The target is a calcium-binding protein from the cyanobacterium Nostoc, related to the RTX toxins, and the sequence used here may be just one domain of it. The site is made mostly of loops, with a few strand residues, and mixes hydrophobic side chains with charged ones. The binder is a nanobody. All structures and binding effects described here come from computation, and none has been measured in a laboratory.

Target sequence: MADITVTPLNNILNGTPDNDLILALNGDDVIIASAGNDIINGGDGQDTVDYSQSGDITVLPTGTVQKSGGAKDQLIRIKKIIGSANAIDTIDASGTDVQLIADLSAEQVNISNIPDFGSLNFRVVNFENVIGGNGNDPLTGNAGVNTRNGGWGDDNLDGRNGNDILMGGLGKDILTGGGGSDIFRYNTALEGDGIINDLNAS

Starting nanobody: EVQLQASGGGLVQAGGSLRLSCAASRSLSDFLISGWYRQAPGKQRELVASILWSGYTNYPDSVKGRFAISRDNAENTVYLQMNSLKPEDTAVYYCNTGDLTLRRFWGQGTQVTVSS

A model of the two together, with the target as the first chain:
């Protein structure tokens, strides 16, 4: 595990190929993601982790980031996560009962209805997919190609522009394809209770 | 499942400090939230502090600024540092963790008694 020294100023910090412990402390810091299983603590301030060079990533509601090589980072007190425009980056709340509210065009994600806490907001940039959990999840995409999976519960999925894949999962869902050619997909016979709200797909 | 063991309670004079520990039987990395709660005789159990796996904390006004929750991932332990203790902080203190399906797992309580 490599330790990374910080200053009180706004820093740009680079990880190493090893498992790193990064403590950014004060300031609005940018941590450049690296290989290895890293623990990245932004500390005070508005801190960013930049995965733009890391290939496909999957972000979990716990702040765990699964990287394409199989390594996992643990994010602590990070307010903004940058994915790669050239990779498939996913927010995955599947199997959870938290409420996920995501708008990829506004670069906003909210995990809400956390008992004894409330909600947590963070920003995501260059993300393509959002997979909801068992809650009622309002999910809105951006102009790119997106996959939306509401999981369990009653969900509202809006693909906006782009060629999107919308999967409501179980529950009574509202699916809006928006612009582009969209696919409304059901993985089991039990997923068919929803409403497809929109026919703008080409 | 997870088993939680709270410790660190005791008798303390007003103005004093205590640190409570909540040891988990396994890693808390799969859990969304941990917290400390208290129950005084004849009162309902109430939140004292909570911490998300992502490190964010929450406190009610009655303890904000006096109590601090923290966790040690290597020890699978959640702590409650209680400073400037008052007689009204006297209660049985419980720790708890919640998983991603929002199920809650409770530890046994530890008694904190603050004398005037």
């Amino acid at each position: 595990m490599a330790d990374i020294t910080v200053t009180p100023l706004n820093n740009i910090l680079n990880g190493t190929p090893d498992n790193d412990l990064i403590l950014a402390l004060n300031g609005d810091d940018v941590i450049i993601a690296s290989a290895g299983n890293d623990i990245i603590n932004g500390g005070d301030g508005q801190d960013t982790v930049d995965y733009s060079q890391s290939g496909d990533i999957t972000v979990l509601p716990t702040g765990t980031v699964q990287k394409s090589g199989g390594a996992k980072d643990q994010l602590i007190r990070i307010k903004k996560i940058i994915g790669s425009a050239n990779a498939i980056d996913t927010i995955d709340a599947s199997g959870t009962d938290v409420q996920l509210i995501a708008d990829l065009s506004a670069e906003q994600v909210n995990i809400s209805n956390i008992p004894d806490f409330g909600s947590l907001n963070f920003r995501v940039v260059n993300f393509e997919n959002v997979i909801g959990g068992n809650g009622n999840d309002p999910l809105t995409g951006n102009a790119g190609v997106n996959t939306r999976n509401g999981g369990w519960g009653d969900d509202n999925l809006d693909g906006r522009n782009g060629n999107d894949i919308l999967m409501g999962g179980l529950g009574k869902d509202i699916l809006t394809g928006g612009g582009g050619s969209d696919i409304f997909r059901y993985n089991t016979a039990l997923e068919g209770d929803g409403i497809i709200n929109d026919l703008n797909a080409s | 499942e997870v088993q939680l063991q709270a410790s660190g309670g005791g008798l303390v004079q007003a103005g004093g400090s205590l640190r409570l520990s909540c040891a988990a039987s396994r890693s808390l990395s799969d859990f969304l939230i941990s917290g400390w709660y208290r129950q005084a005789p004849g009162k309902q159990r109430e939140l004292v502090a909570s911490i998300l796996w992502s490190g964010y904390t929450n406190y009610p006004d009655s303890v904000k600024g006096r109590f601090a929750i923290s966790r040690d991932n290597a020890e699978n332990t959640v702590y409650l540092q209680m400073n400037s203790l008052k007689p009204e902080d006297t209660a049985v203190y419980y720790c708890n963790t919640g998983d991603l399906t929002l199920r809650r797992f409770w530890g046994q309580g530890t008694q904190v008694t603050v004398s005037s």

Residues are numbered sequentially along each chain, not by an antibody numbering scheme. In the starting model, the nanobody's CDR2 lies across the target's I114, F117 and L120 and reaches R77, while CDR3 meets T96, D97 and P115. The target's D116 is surrounded by the binder's Y37, L47, S50, N58 and R104. Each design makes one substitution in the reference, the best nanobody so far, and is compared with it.

L102→P is expected to weaken the complex greatly. In CDR3, the leucine rests against the target's D97 and P115, but with proline no reliable binding pose emerges. Proline shortens the side chain, removes a backbone NH and restricts the loop's shape, any of which could be responsible.

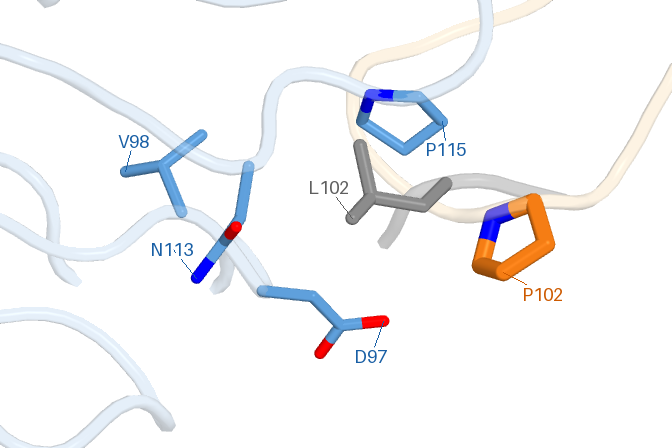
L102→P near D97, V98 and P115, with the old side chain in gray, the new one in orange and target residues in blue. Throughout, dashed lines are the polar contacts of just the one model drawn; a bond that most other predictions lack is treated as absent in the text.

For S50→K, the predicted verdict is a large loss. This small CDR2 serine hydrogen-bonds to the backbone of the target's D116, and the lysine design cannot be placed with confidence. A positive charge near an aspartate sounds attractive, but there is probably too little room for such a long side chain.

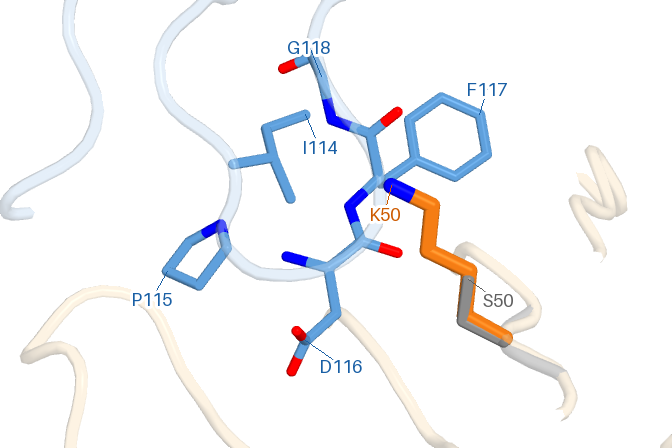
S50→K near P115, D116 and F117, with the variant laid onto the earlier pose.

N58→F comes out unfavorable in the model. The CDR2 asparagine both touches the target's F117 and hydrogen-bonds to the D116 backbone, whereas phenylalanine keeps only the F117 contact. The pose also shifts: the binder's S50 trades its bond to the D116 backbone for other contacts with that residue, I33 reaches F117, and L52 and W53 lose the target's I114 and T62, respectively. An aromatic ring seems a poor exchange for the polar anchor.

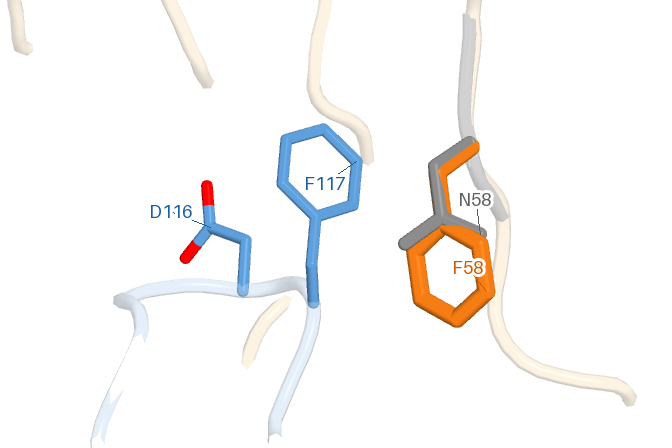
N58→F beside D116 and F117, with the old binder laid onto the new pose.

In a word, the prediction for T101→R is better. The CDR3 threonine only grazes the target's G95 and D97. Arginine lies against T96 and D97 and forms a salt bridge with the latter, so the gain plausibly comes from giving that aspartate a partner long enough to reach it. This design becomes the reference.

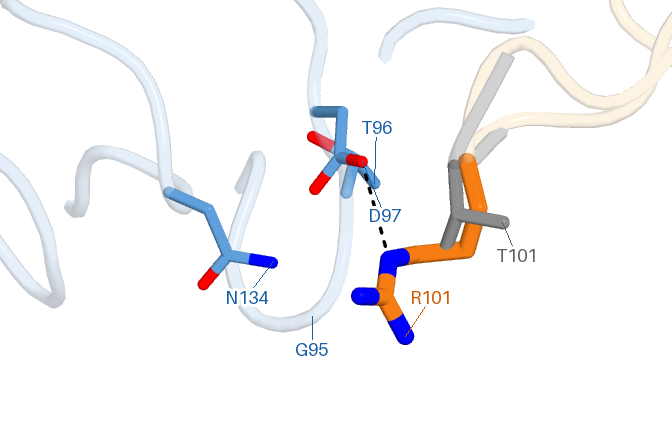
T101→R next to G95, T96 and D97.

L102→I is expected to loosen the complex. Isoleucine touches the same target residues as leucine, D97 and P115, although over in CDR2 the binder's W53 loses a hydrogen bond to the target's Q74. Branching closer to the backbone may change how the loop sits, but the local contacts offer no clear explanation.

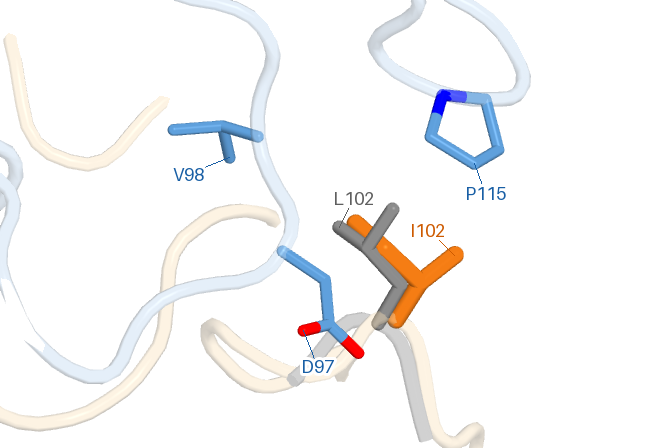
L102→I beside D97, V98 and P115.

The computed verdict on L52→F is a heavy loss. In the reference, this CDR2 leucine nestles among the target's I114, F117 and L120. Phenylalanine is also hydrophobic, yet it yields no trustworthy pose, suggesting that the patch cannot accommodate a broad, rigid ring here.

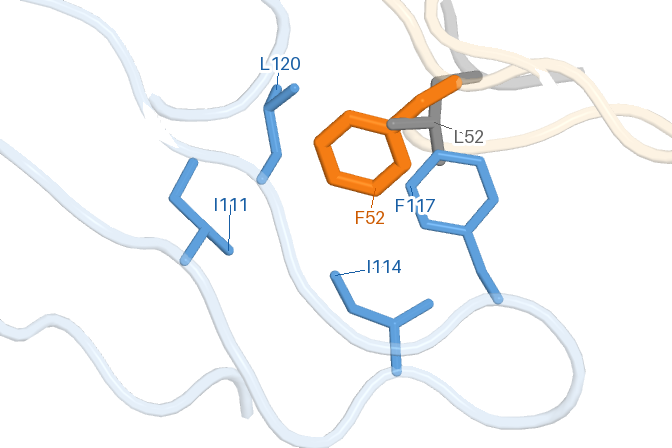
L52→F among I111, I114, F117 and L120.

G55→A has an unfavorable predicted effect. The CDR2 glycine scarcely meets the target's I76 and R77, while alanine gains packing and a backbone hydrogen bond with R77. Meanwhile, the binder's W53 leaves Q74 for the target's P61 and G63. The loop may depend on a backbone shape that glycine adopts most easily.

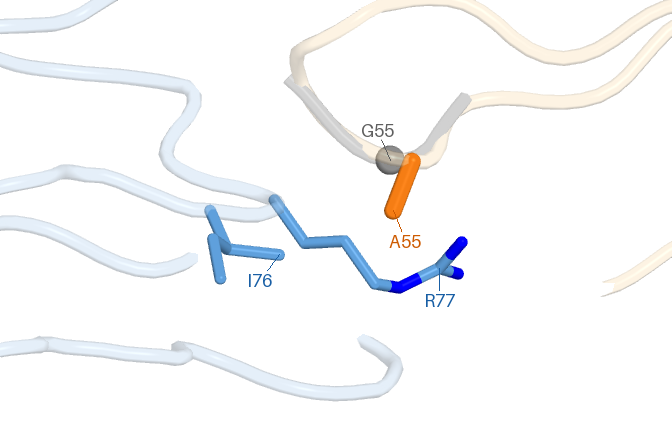
G55→A next to I76 and R77.

N58→D is best summed up as much worse, according to the model. Asparagine's contacts with the target's D116 backbone and F117 give way to a complex with no dependable pose. Aspartate is nearly the same size, but it cannot donate a side-chain hydrogen bond and would put a negative charge near D116. Together with the phenylalanine result, this points to a need for a hydrogen-bond donor.

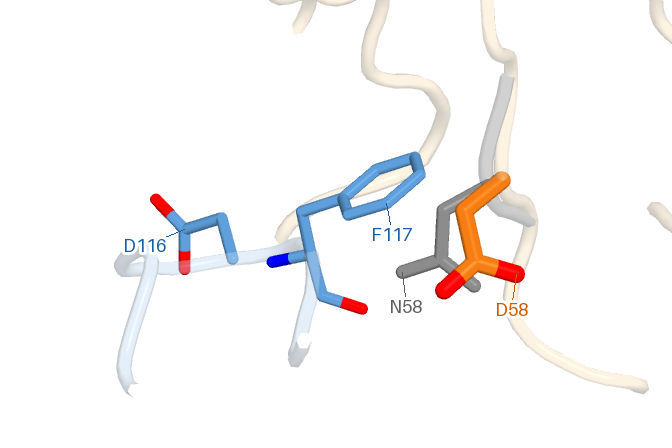
N58→D near D116 and F117, with the variant laid onto the earlier pose.

Expect a weaker complex from S54→F. This CDR2 position keeps its backbone-to-backbone hydrogen bond with the target's R77, and the ring adds contacts with L120 and F122. The contacts alone do not account for the decline, though fitting a large group into the loop may carry a cost.

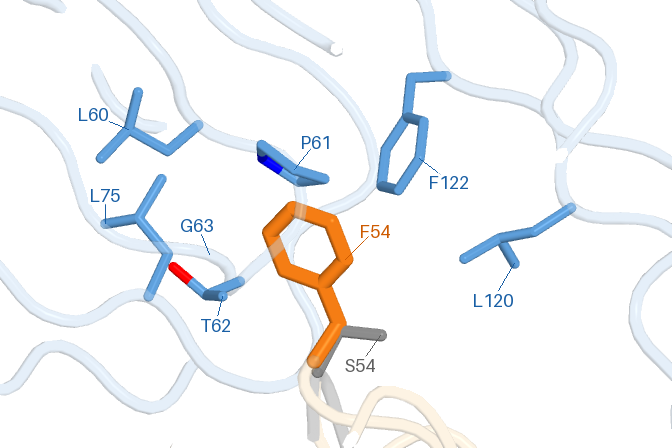
S54→F with P61, T62, L120 and F122 nearby.

For L102→F, the modelled verdict is a gain. Phenylalanine retains leucine's contacts with the target's D97 and P115 and extends to V98. This spot apparently rewards a larger, flat hydrophobic side chain, which neither proline nor isoleucine supplies. The substitution joins R101 in the reference.

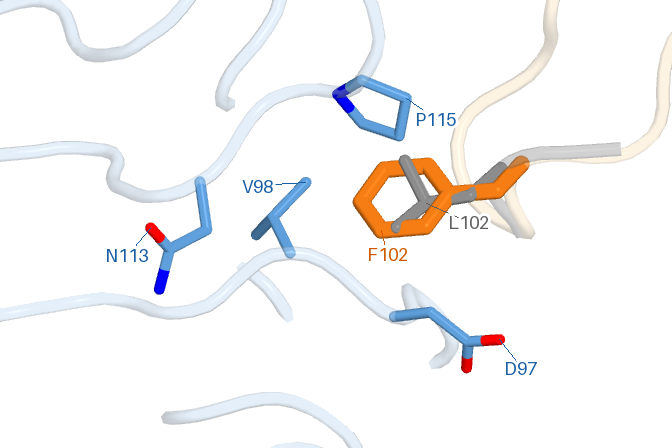
L102→F against D97, V98 and P115.

Y56→W is predicted to be favorable. Both rings lie against the target's R77, K79, F117 and L120, so this CDR2 position gains no new partner. Tryptophan's wider face may simply cover them better, as it suits both hydrophobic residues and the long stems of arginine and lysine. It too is carried forward.

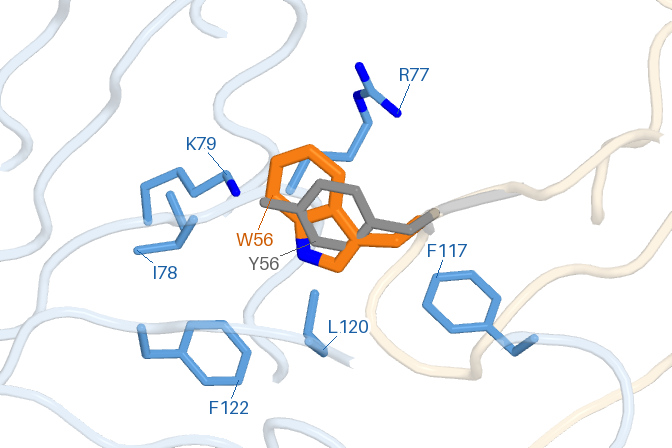
Y56→W among R77, K79, F117 and L120.

The one-word forecast for G55→R is worse. Arginine makes fuller contact with the target's I76 and R77 than glycine does, but it also brings positive charge close to R77. Since neutral alanine also falls short, the loss of glycine's backbone freedom is the likelier common cause.

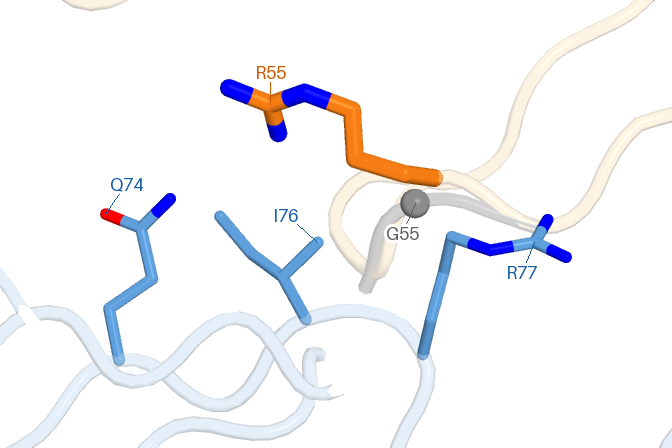
G55→R near Q74, I76 and R77.

L100→T is expected to leave the complex about as strong as before. The smaller residue gives up the target's P61 and T62, while keeping T96 and the backbone-to-backbone hydrogen bond with D97. Those retained contacts may be what matters most at this CDR3 position. With no clear gain, the reference keeps leucine.

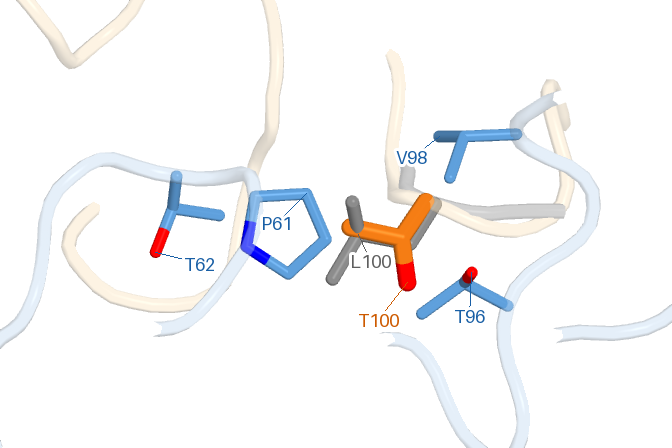
L100→T beside P61, T62 and T96.

The computed verdict on R101→H is roughly neutral. Histidine gives up the salt bridge to the target's D97 and the contact with T96, but it still leans on D97 and hydrogen-bonds to both that residue and the G95 backbone. A well-placed polar partner therefore seems able to stand in for the salt bridge. Arginine stays in the reference.

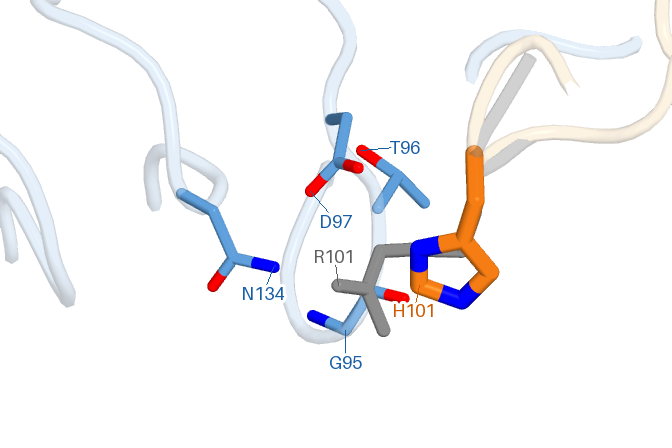
R101→H next to G95, T96 and D97.

L52→W is strongly unfavorable in the prediction. Tryptophan keeps the target's I114 and F117, adds I111 and L120, and hydrogen-bonds to the P61 backbone. The binder's L32, I33 and F102 gain contacts too, but W53 loses its bond to the target's Q74, L100 loses T62 and R101 loses T96. As with phenylalanine, the ring is probably too bulky, and here it appears to disturb both loops.

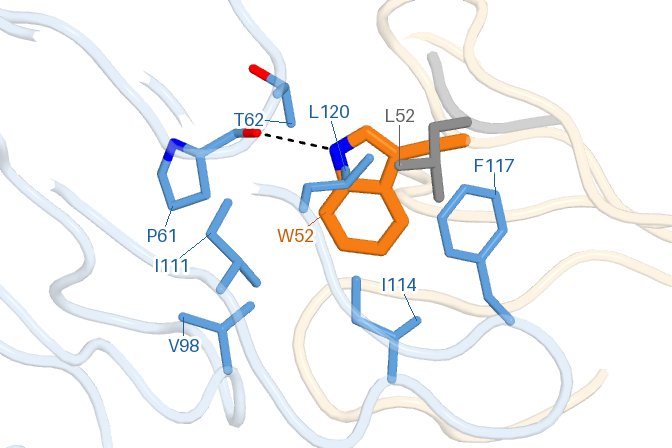
L52→W surrounded by P61, I111, I114, F117 and L120.

Put in a word, S54→Y is predicted to be worse. Tyrosine preserves serine's backbone bond to the target's R77, touches P61, T62, G63 and L120, and hydrogen-bonds to the P61 backbone. The contacts again leave the decline unexplained, but two aromatics falling short suggests that this position prefers a small residue.

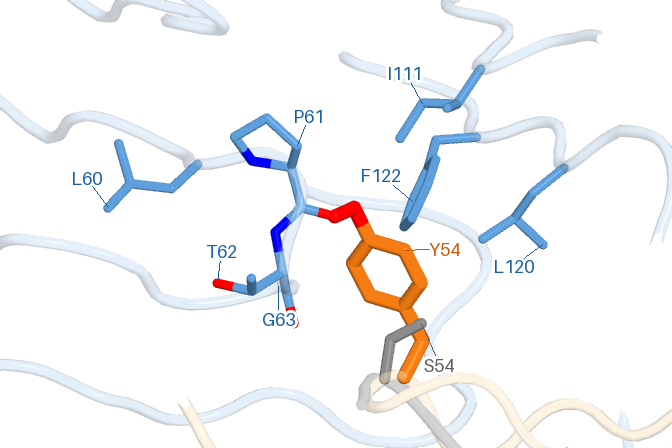
S54→Y near P61, T62, G63 and L120.

The best design overall carries Y56→W/T101→R/L102→F. It is predicted to bind far better than the starting nanobody, with moderate confidence in the modelled interface.

Final nanobody: EVQLQASGGGLVQAGGSLRLSCAASRSLSDFLISGWYRQAPGKQRELVASILWSGWTNYPDSVKGRFAISRDNAENTVYLQMNSLKPEDTAVYYCNTGDLRFRRFWGQGTQVTVSS

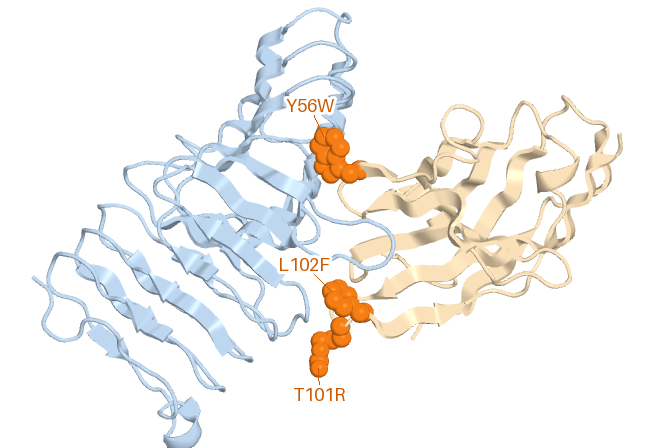
The whole final complex, with the target in pale blue, the binder in pale orange and the side chains that differ from the start as orange spheres.

For this target, the predictions favor a binder that surrounds D116 with well-fitted partners. That means a small serine at binder position 50 and a hydrogen-bonding asparagine at 58, alongside Y37, L47 and the salt bridge from R104, three residues that were never varied. The target's hydrophobic patch around I114 and F117 is best served by leucine at binder position 52 and tryptophan at 56. Between them, the binder's W53 holds the target's T62 and Q74, and S54 pairs with the R77 backbone.

In CDR3, the predictions favor arginine or histidine at 101 to engage the target's D97, and phenylalanine at 102 to cover V98 and P115. Position 100 accepts leucine or threonine, both of which keep the backbone bond to D97. The changes to avoid are aromatics at 52 or 54, lysine at 50, aspartate or phenylalanine at 58, proline or isoleucine at 102, and alanine or arginine in place of G55. Extra bulk pays off in the models at 56, 101 and 102, while at 52, 54 and 55 it adds contacts yet weakens the predicted complex.